# Editing an antibody Fv against a nucleoside phosphorylase

The target is pyrimidine/purine nucleoside phosphorylase from Anaeromyxobacter sp.

Target sequence: MNDRPRPCSNPAMLKHNTYFEGGVQSVGFERNGRRHTVGVVDAGEFHFATDAAERMTVVSGELWAKLPGEAAFRPFASGTVFEVPAKSGFEVKALAPAAYLCEFL

Starting Fv, numbered sequentially along each chain: VH: QVQLQESGPGLVKPSETLSLTCTVSGFSIELNGMHWVRQAPGKGLEWLGVIRGSGSTLYNTPFTSRLTISVDTSKNQFSLKLSSVTAADTAVYYCARREGSLYFHWGQGTLVTVSS VL: EIVLTQSPDFQSVTPKEKVTITCRASQSVGSNLHWYQQKPDQSPKLLIKHATTLQSGIPSRFSGSGSGTDFTLTINSLEAEDAATYYCQQNNGASVTFGQGTKLEIK

Modelled complex:
């Protein structure tokens, strides 16, 4: 059994998550059998770990991400998408609060 | 190179307000979170709280009624006020910043003694 | 609040031996666990970030392992300069917490 801090251990309930001393906050839900979170990244730099592969869609603002195997941050504007492999991680940077959708694949 | 330097009175009387300033150089406060951590003599590390570049604050639960962290970005300074102090607040106070992957870069620390 | 419990609290060790310090989190912190060394009258010094990544400038005898709730700091061949107190720190939850510390002394 995974003991990850996942948005919801009961699929019928919304789950508010607070990470990094409030620097990242999200609400989790399920849709079409797939876990989702919608979140906001405050200004700052954060390390996310992945268990399942994740698809990140930037909803509002801009996120910079340093993806596995890459040497530098790349910018992702609103409406753009990036994916991160399972059992991996990535660095995220925001210069101002930015919103995202995360789909667990 | 990042430098963090705490300053303020080393002695504070019980029931008064402990007030410290951290002067920062080598980076801009607006992007990184700025933290206060303390360590009572012979004891472990205790996180007090953070102010983020947005101006948002979060305080450790025991301190929510007594603690204020603020920032002056034009001077690259941030500050700590802890009201109604007792001898239990005697500690080395560290300012620290979180960089990137959420580890701390620490100042040298300053001892504050609460005594009459 | 995520509580971090280190083991042991205290250990007296011989140079050249392998030392293992554990940190157990009350709930998962993923890989957002970091290790610090603190010598008397000094600020903490980062050793290991993100559970396993050795900080630049830290000797390769230090290593970290684990994820989720169970983490280990290892010193593969202890040197006299490694006498210090070691702390784990998490910042995956709403607040930062530290383990209670593990003090290593040289025999």
């Amino acid at each position: 059994m995974n003991d990850r801090p996942r948005p919801c251990s009961n699929p019928a309930m919304l789950k508010h998550n607070t990470y990094f001393e409030g620097g990242v906050q999200s609400v989790g839900f399920e849709r079409n059998g797939r876990r989702h979170t919608v979140g906001v990244v405050d200004a700052g730099e954060f390390h996310f770990a992945t268990d399942a592969a994740e698809r990140m869609t930037v909803v509002s603002g801009e996120l910079w991400a340093k993806l596995p195997g890459e040497a530098a941050f790349r910018p992702f504007a609103s409406g753009t998408v990036f994916e991160v492999p399972a059992k991996s991680g990535f660095e995220v940077k925001a210069l101002a609060p930015a919103a995202y959708l995360c789909e667990f694949l | 190179q990042v430098q963090l330097q705490e300053s303020g009175p080393g002695l504070v009387k019980p029931s008064e307000t402990l007030s410290l300033t951290c002067t920062v150089s080598g980076f801009s406060i607006e992007l990184n979170g700025m933290h206060w951590v303390r360590q009572a003599p012979g004891k472990g590390l205790e996180w007090l709280g953070v102010i983020r570049g947005s101006g948002s604050t979060l305080y450790n639960t025991p301190f929510t009624s007594r603690l204020t962290i603020s920032v002056d970005t034009s001077k690259n300074q941030f500050s700590l006020k802890l009201s109604s102090v007792t001898a239990a607040d005697t500690a080395v106070y560290y300012c620290a910043r979180r960089e990137g992957s959420l580890y701390f870069h620490w100042g040298q620390g300053t001892l504050v003694t609460v005594s009459s | 609040e995520i509580v971090l419990t280190q083991s042991p609290d205290f250990q007296s060790v011989t140079p050249k031996e392998k030392v293992t310090i554990t940190c157990r989190a009350s709930q998962s912190v993923g890989s957002n666990l970091h290790w610090y060394q603190q010598k008397p009258d000094q600020s903490p010094k980062l050793l290991i970030k993100h559970a396993t990544t050795l900080q630049s400038g830290i000797p390769s005898r230090f290593s970290g392992s684990g994820s989720g709730t169970d983490f280990t700091l290892t010193i593969n061949s202890l040197e006299a300069e490694d006498a210090a107190t070691y702390y784990c720190q998490q910042n995956n939850g709403a607040s930062v917490t530290f383990g209670q510390g593990t003090k290593l002394e040289i025999k």

Every structure and outcome here is a computed prediction, untested by experiment.

## CDR-H1 and the contacts around target E21

Q: Would heavy-chain L31G and G100E with light-chain S31T be a step backward for this binder?

A: Yes, predicted binding worsens. Beforehand, heavy-chain L31 rests against target G44 and L95, while heavy-chain G100 and light-chain S31 graze target E45 and A49, respectively. The variant cannot be placed reliably on the target, so its contacts offer no explanation. The starting design remains the parent, the best design so far, on which each step builds.

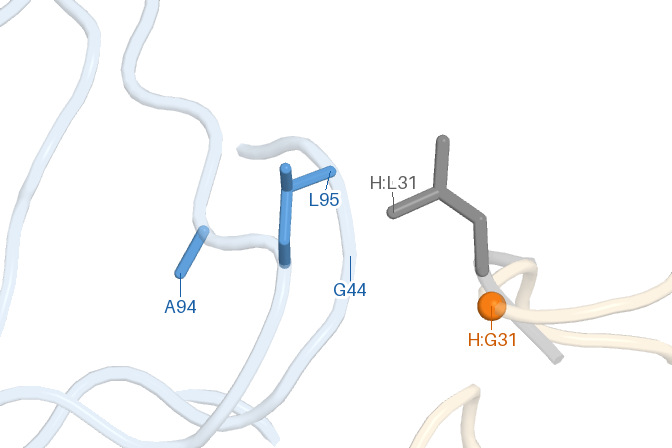
Heavy-chain L31G near target G44, A94 and L95, with the old side chain gray, the new one orange and target residues blue. Here and below, any dashes link polar atoms that lie close in one sampled model; a bond that most other predictions lack is treated as absent in the text.

Q: Pick the right word for binding with heavy-chain L58H and light-chain N92Y and V96M: stronger or weaker?

A: Stronger, by a large predicted margin, and this becomes the parent. Light-chain N92 only skims target T18 and Y19, whereas Y92 lies against target Y19 and F20 and forms a backbone hydrogen bond with F20. Heavy-chain H58 adds target G22 to its position's contact with target E21, and light-chain M96 stays against E21. A closer fit around this partly aromatic patch may explain the gain, but no edit is isolated.

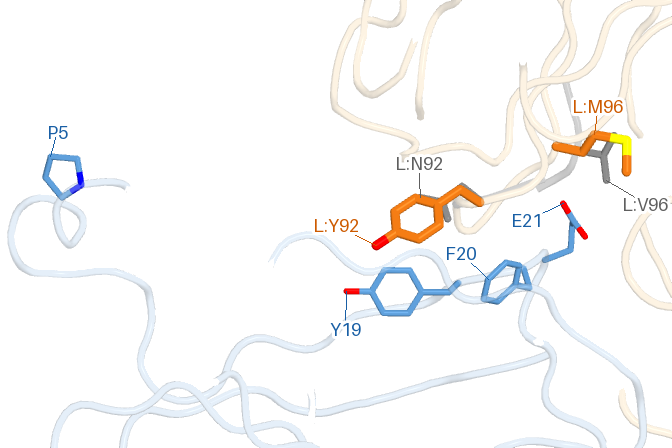
Light-chain N92Y and V96M with target P5, Y19, F20 and E21.

Q: Could you briefly describe how heavy-chain R98T fares compared with the parent?

A: It is predicted to fare about equally, so the parent stays. Threonine loses the arginine's salt bridge to target E21 and makes no lasting contact of its own. Heavy-chain L102 meanwhile settles against target F20 and H47, which may compensate.

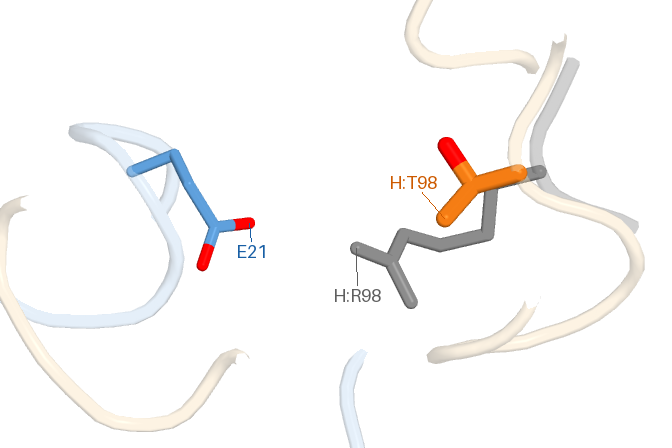
Heavy-chain R98T beside target E21.

Q: What do heavy-chain L31V and light-chain G30A and A94S do to the interaction?

A: Nothing notable; the modelled interaction holds, and the parent is unchanged. Heavy-chain V31 still meets target L95, and light-chain S94 keeps the alanine's packing and backbone hydrogen bond with target T18. Light-chain A30 gains only a glancing contact with target A49.

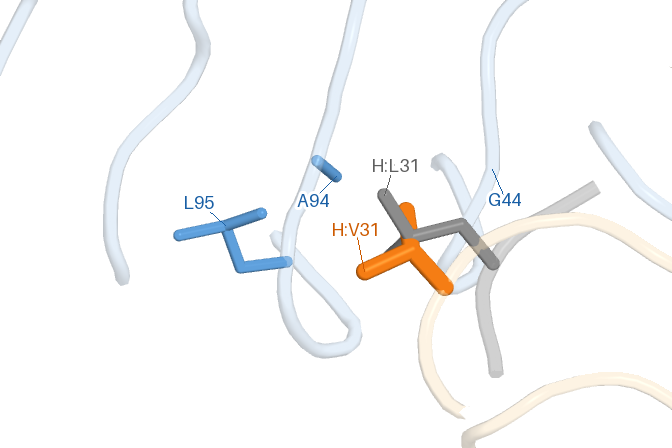
Heavy-chain L31V with target G44, A94 and L95.

## The surfaces facing target D42 and H47

Q: Might you tell me whether heavy-chain R52N makes this a weaker binder?

A: Not weaker, just equivalent in the prediction, and the edit is set aside. The arginine lies against target G23, D42 and F46 and hydrogen-bonds to the backbone of F20. The shorter asparagine bonds to the backbone of target E21 instead. New contacts from heavy-chain L31, V50 and S54 may offset the lost packing.

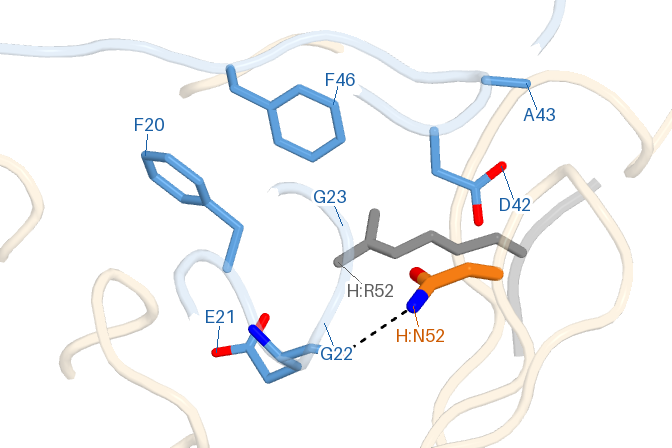
Heavy-chain R52N among target F20 to G23, D42, A43 and F46.

Q: Would heavy-chain L31G and S101A with light-chain M96L set this binder back?

A: Yes, computed binding worsens, and the parent stays. Without the serine hydroxyl, heavy-chain A101 loses a hydrogen bond to target E91, along with contact with E45. Heavy-chain G31 has no side chain to reach target L95, while light-chain L96 still meets target E21. Either heavy-chain loss could matter, but the three edits cannot be separated.

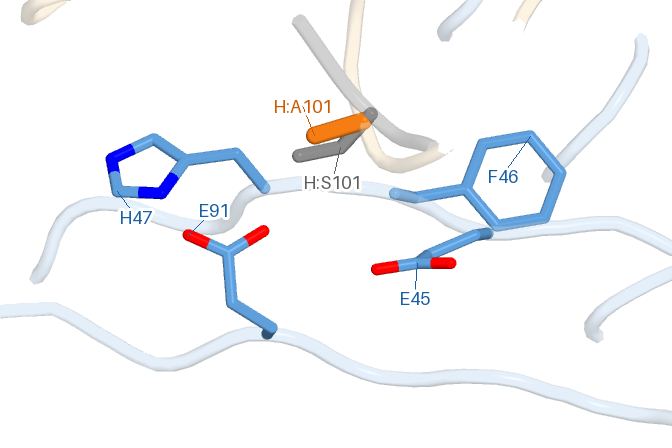
Heavy-chain S101A with target E45, F46, H47 and E91.

Q: Which word fits binding with light-chain H50D: stronger or weaker?

A: Neither; it is predicted to be about equal, and the edit is dropped. The histidine leans on target H47, whereas aspartate finds no stable partner. That ring contact seems dispensable, or is balanced by gains such as light-chain Y92 reaching target F48.

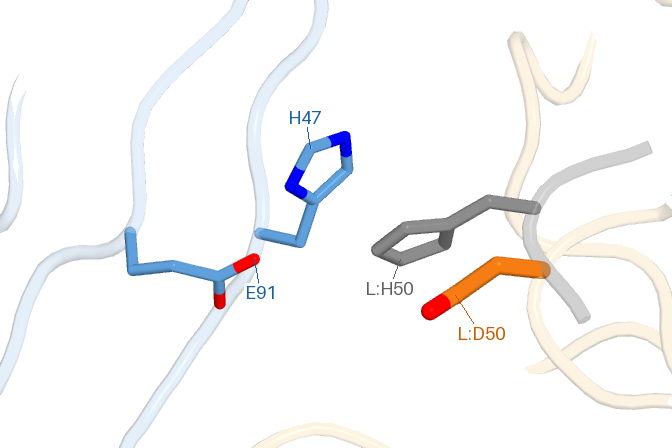
Light-chain H50D near target H47 and E91.

Q: How does heavy-chain S56R with light-chain N91L and A94G fare against the parent?

A: It fares worse in the prediction and is discarded. Heavy-chain R56 replaces a hydrogen bond to target D42 with a salt bridge and packing. Light-chain G94 keeps the backbone bond to target T18 but loses the alanine's packing there, and light-chain position 91 still just brushes target F20 and E21. The missing methyl group or a more flexible loop may contribute, though neither is isolated.

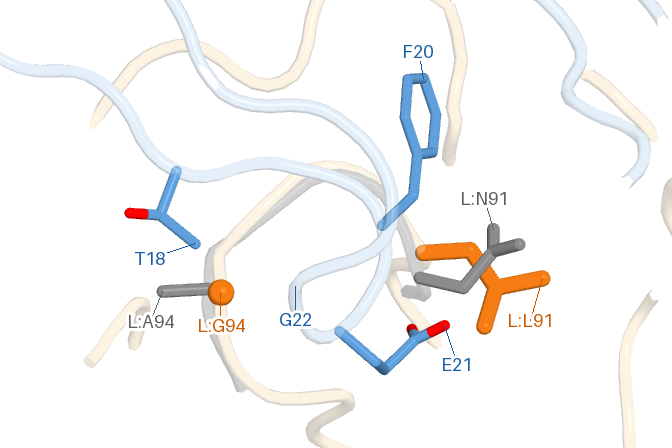
Light-chain A94G and N91L with target T18, F20, E21 and G22.

## CDR-L3 and CDR-H3

Q: Say what light-chain S95R does to the interaction with the target.

A: Nothing notable is predicted, so the parent stands. Both side chains only graze target E21, and the added positive charge forms no salt bridge with it. Heavy-chain R98 loses its own bridge to that glutamate without evident cost.

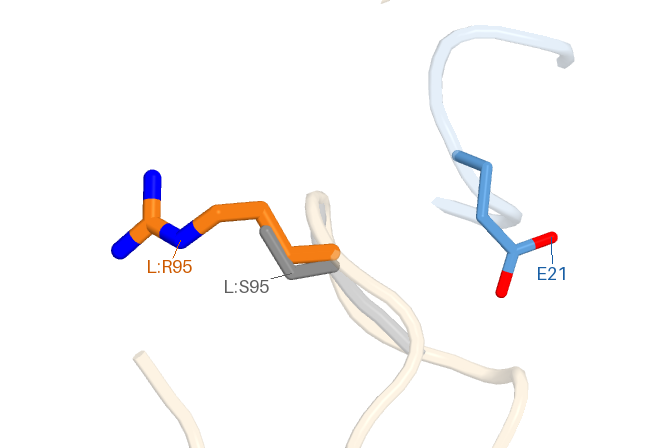
Light-chain S95R beside target E21.

Q: I was wondering, does light-chain G93W make this a weaker binder?

A: No, computed binding is equivalent, and glycine stays. Tryptophan adds packing against target Y19 and preserves the backbone hydrogen bonds with target F20 and E21. Since the smallest and largest side chains perform alike, this position probably works through its backbone.

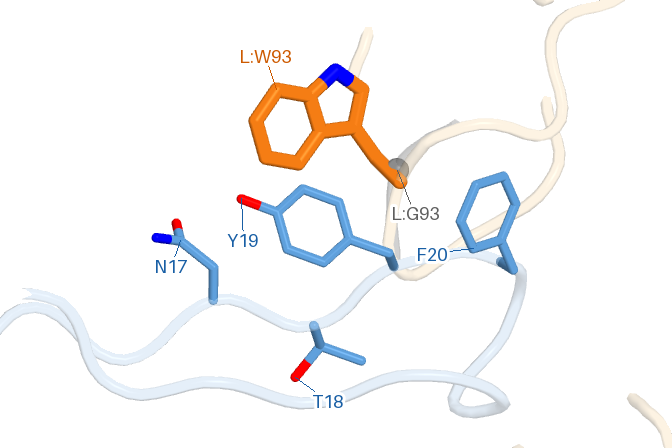
Light-chain G93W with target N17, T18, Y19 and F20.

Q: Would heavy-chain L102T be a step backward?

A: No, a slight step forward in predicted binding, and it joins the parent. Neither the leucine nor the smaller, more polar threonine touches the target consistently, so contacts do not explain the gain.

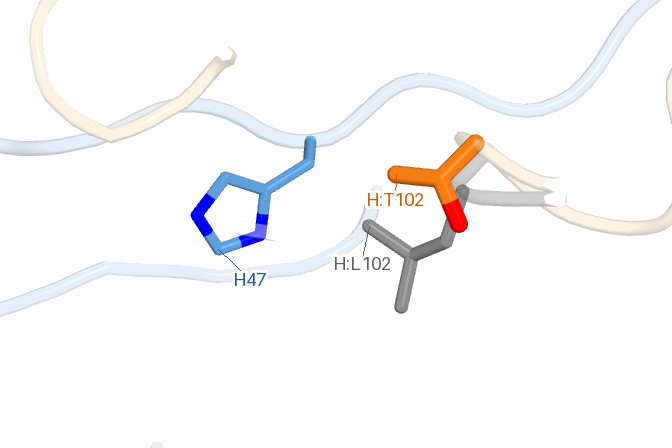
Heavy-chain L102T near target H47.

Q: Choose the word for binding with light-chain N91K: stronger or weaker?

A: Neither; modelled binding is about equal, and the edit is not kept. Lysine, like asparagine, merely skims target F20 and E21. Once again, a positive charge near that glutamate does not guarantee a salt bridge.

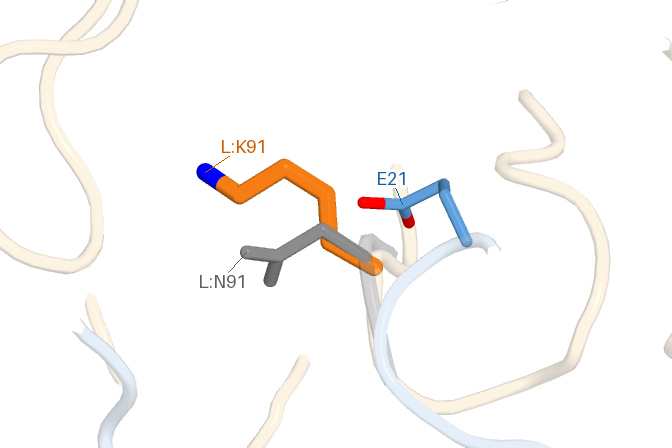
Light-chain N91K beside target E21.

Q: Could you describe how heavy-chain H58R and G100S with light-chain M96R fare relative to the parent?

A: They are predicted to fare worse, so the parent stays. Light-chain R96 adds a salt bridge to target E21, heavy-chain R58 retains contact with target E21 and G22, and heavy-chain S100 remains peripheral. Elsewhere, heavy-chain R52 shifts its salt bridge from target E21 to D42, and heavy-chain L31 leaves target L95. Two more arginines may crowd too much bulk and charge around one glutamate.

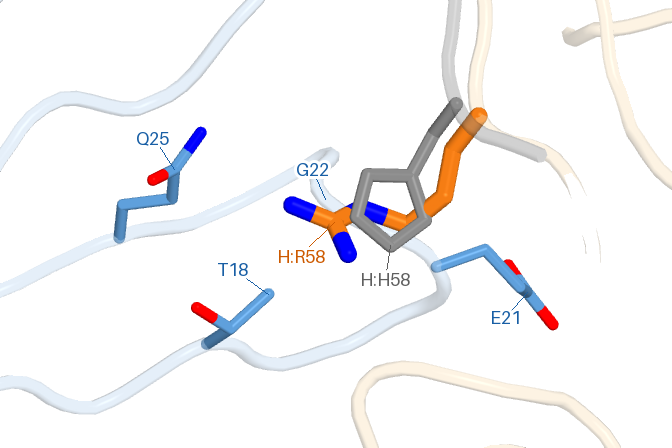
Heavy-chain H58R with target T18, E21, G22 and Q25.

Q: What do heavy-chain L31D and G100S with light-chain Y92L do to the interaction?

A: The predicted interaction holds, and none is carried forward. Light-chain L92 reproduces the tyrosine's packing against target Y19 and F20 and its backbone bond, suggesting that hydrophobic bulk serves without a ring. Heavy-chain D31 trades target G44 and L95 for A43, while heavy-chain position 100 still only brushes target E45.

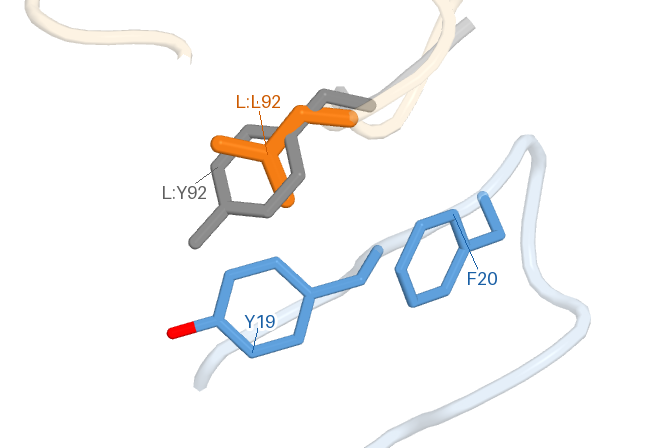
Light-chain Y92L with target Y19 and F20.

## The heavy-chain loops

Q: Might you tell me if heavy-chain F104K weakens this binder?

A: It is predicted to be stronger, in fact, and becomes the parent. Neither side chain has a lasting target contact, so the effect is presumably indirect. Heavy-chain R98 exchanges its salt bridge with target E21 for packing against target F46 and a hydrogen bond to the E45 backbone. Heavy-chain R52 gains a bond to the backbone of target E21. CDR-H3 may be sitting differently.

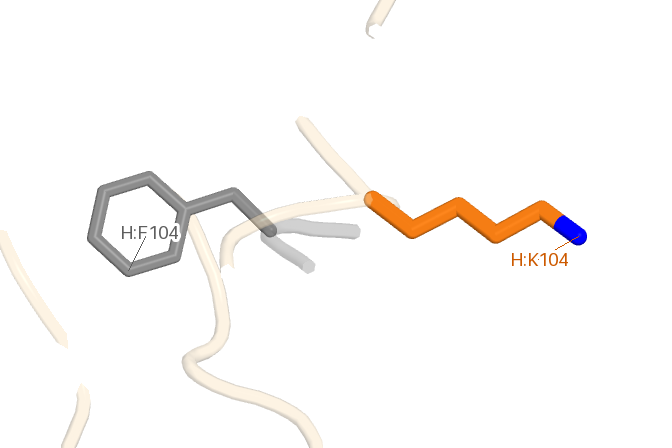
Heavy-chain F104K, with no target residue near enough to draw.

Q: Would heavy-chain L31I be a setback?

A: No, the prediction is more like standing still, and leucine stays. Isoleucine gives up target L95 and only grazes A43 and G44, which suggests that this hydrophobic contact is not essential.

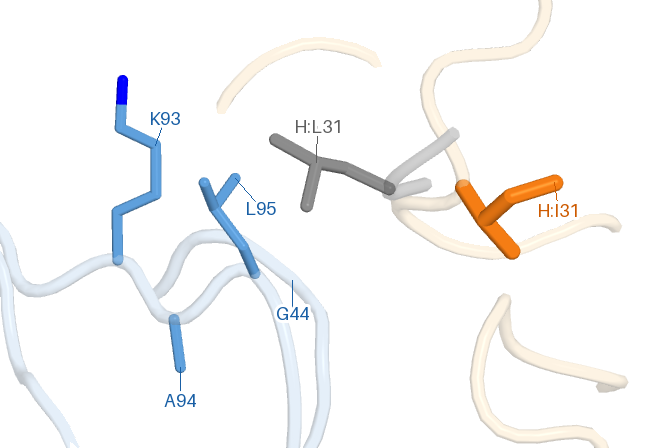
Heavy-chain L31I with target G44, K93, A94 and L95.

Q: Stronger or weaker: which describes binding with heavy-chain L31I, M34T and Y103L?

A: Slightly weaker, as modelled, so the parent stands. Heavy-chain L103 cannot make the tyrosine's hydrogen bond to target E21. Heavy-chain I31 meets target G44, K93 and L95, and heavy-chain position 34 has no stable contact either way. Since L31I alone is neutral, the lost bond is a plausible cause, though M34T could disturb the Fv internally.

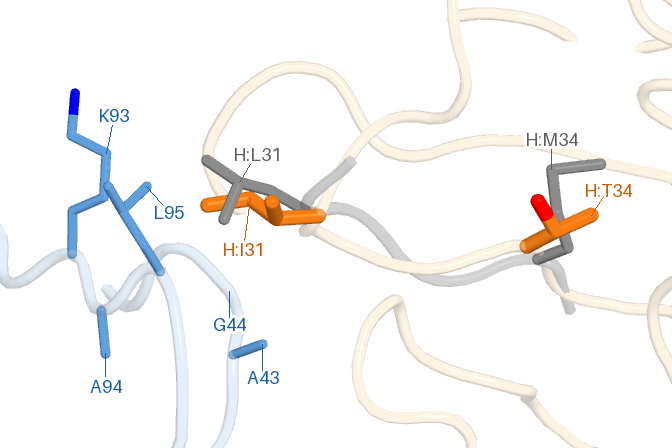
Heavy-chain L31I and M34T with target A43, G44, K93, A94 and L95.

Q: Briefly, how does heavy-chain E99Y fare compared with the parent?

A: About equally in the prediction, and it is left out. Neither residue engages the target steadily. New hydrogen bonds from light-chain Q27 to target R4 and light-chain Y92 to target D3 bring no evident benefit.

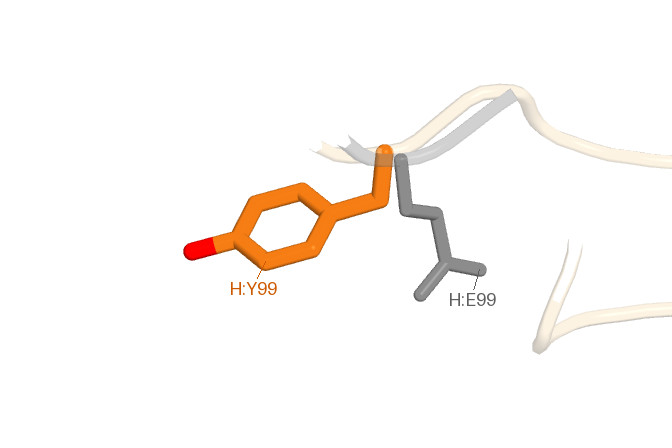
Heavy-chain E99Y, with no target residue close enough to appear.

Q: Say what heavy-chain R52Q does to the interaction.

A: Nothing notable; the computed interaction holds, and the parent stays. Glutamine keeps the arginine's hydrogen bonds to the backbone of target F20 and E21 and its contact with G23. Donating hydrogen bonds seems to matter more here than carrying a charge.

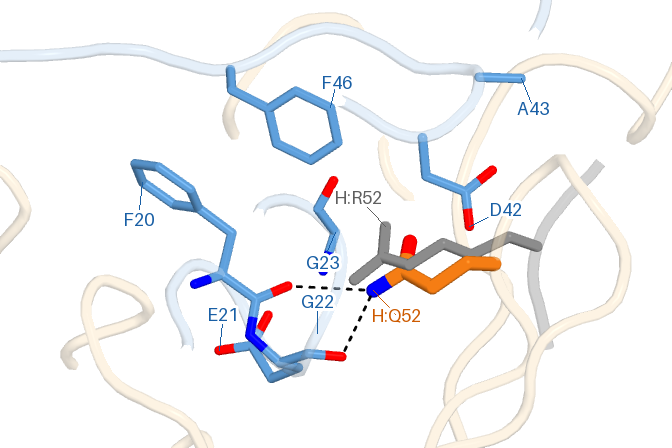
Heavy-chain R52Q among target F20 to G23, D42, A43 and F46.

## The whole interface

The best design carries heavy-chain L58H, L102T and F104K with light-chain N92Y and V96M. It is predicted to bind far better than the start, with a confidently modelled interface.

Final sequence: VH: QVQLQESGPGLVKPSETLSLTCTVSGFSIELNGMHWVRQAPGKGLEWLGVIRGSGSTHYNTPFTSRLTISVDTSKNQFSLKLSSVTAADTAVYYCARREGSTYKHWGQGTLVTVSS VL: EIVLTQSPDFQSVTPKEKVTITCRASQSVGSNLHWYQQKPDQSPKLLIKHATTLQSGIPSRFSGSGSGTDFTLTINSLEAEDAATYYCQQNYGASMTFGQGTKLEIK

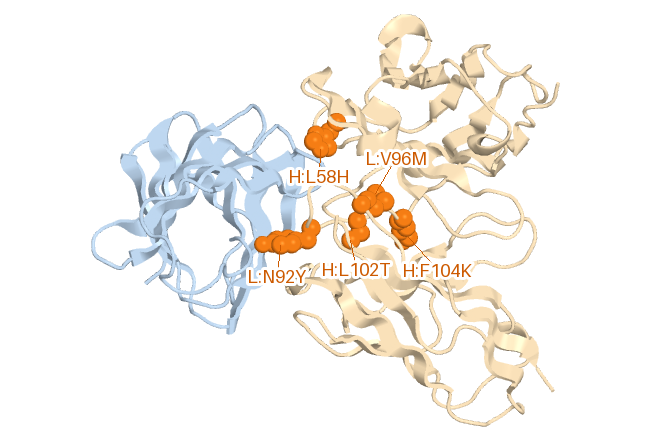
The final complex, with the target pale blue, the binder pale orange and side chains that differ from the start as orange spheres.

The predictions favor a binder that grips target T18 to G22. Light-chain positions 92 to 94 supply backbone hydrogen bonds, with tyrosine or leucine at 92 covering target Y19 and F20. Heavy-chain H35, W47 and H58 and light-chain M96 surround target E21, while heavy-chain Y103 offers it a hydroxyl. Heavy-chain position 52 suits a hydrogen-bond donor, whether arginine, asparagine or glutamine, and heavy-chain S54 and S56 give target D42 small polar partners. Away from direct contact, the predictions prefer lysine at heavy-chain 104 and, slightly, threonine at 102.

They give no support to adding positive charges simply to pair with target E21 or D42: both steps whose new arginines form such bridges fare worse. They also suggest caution with glycine at heavy-chain 31 or light-chain 94, and with removing the hydroxyls of heavy-chain S101 or Y103, although each of these warnings comes from edits made in combination.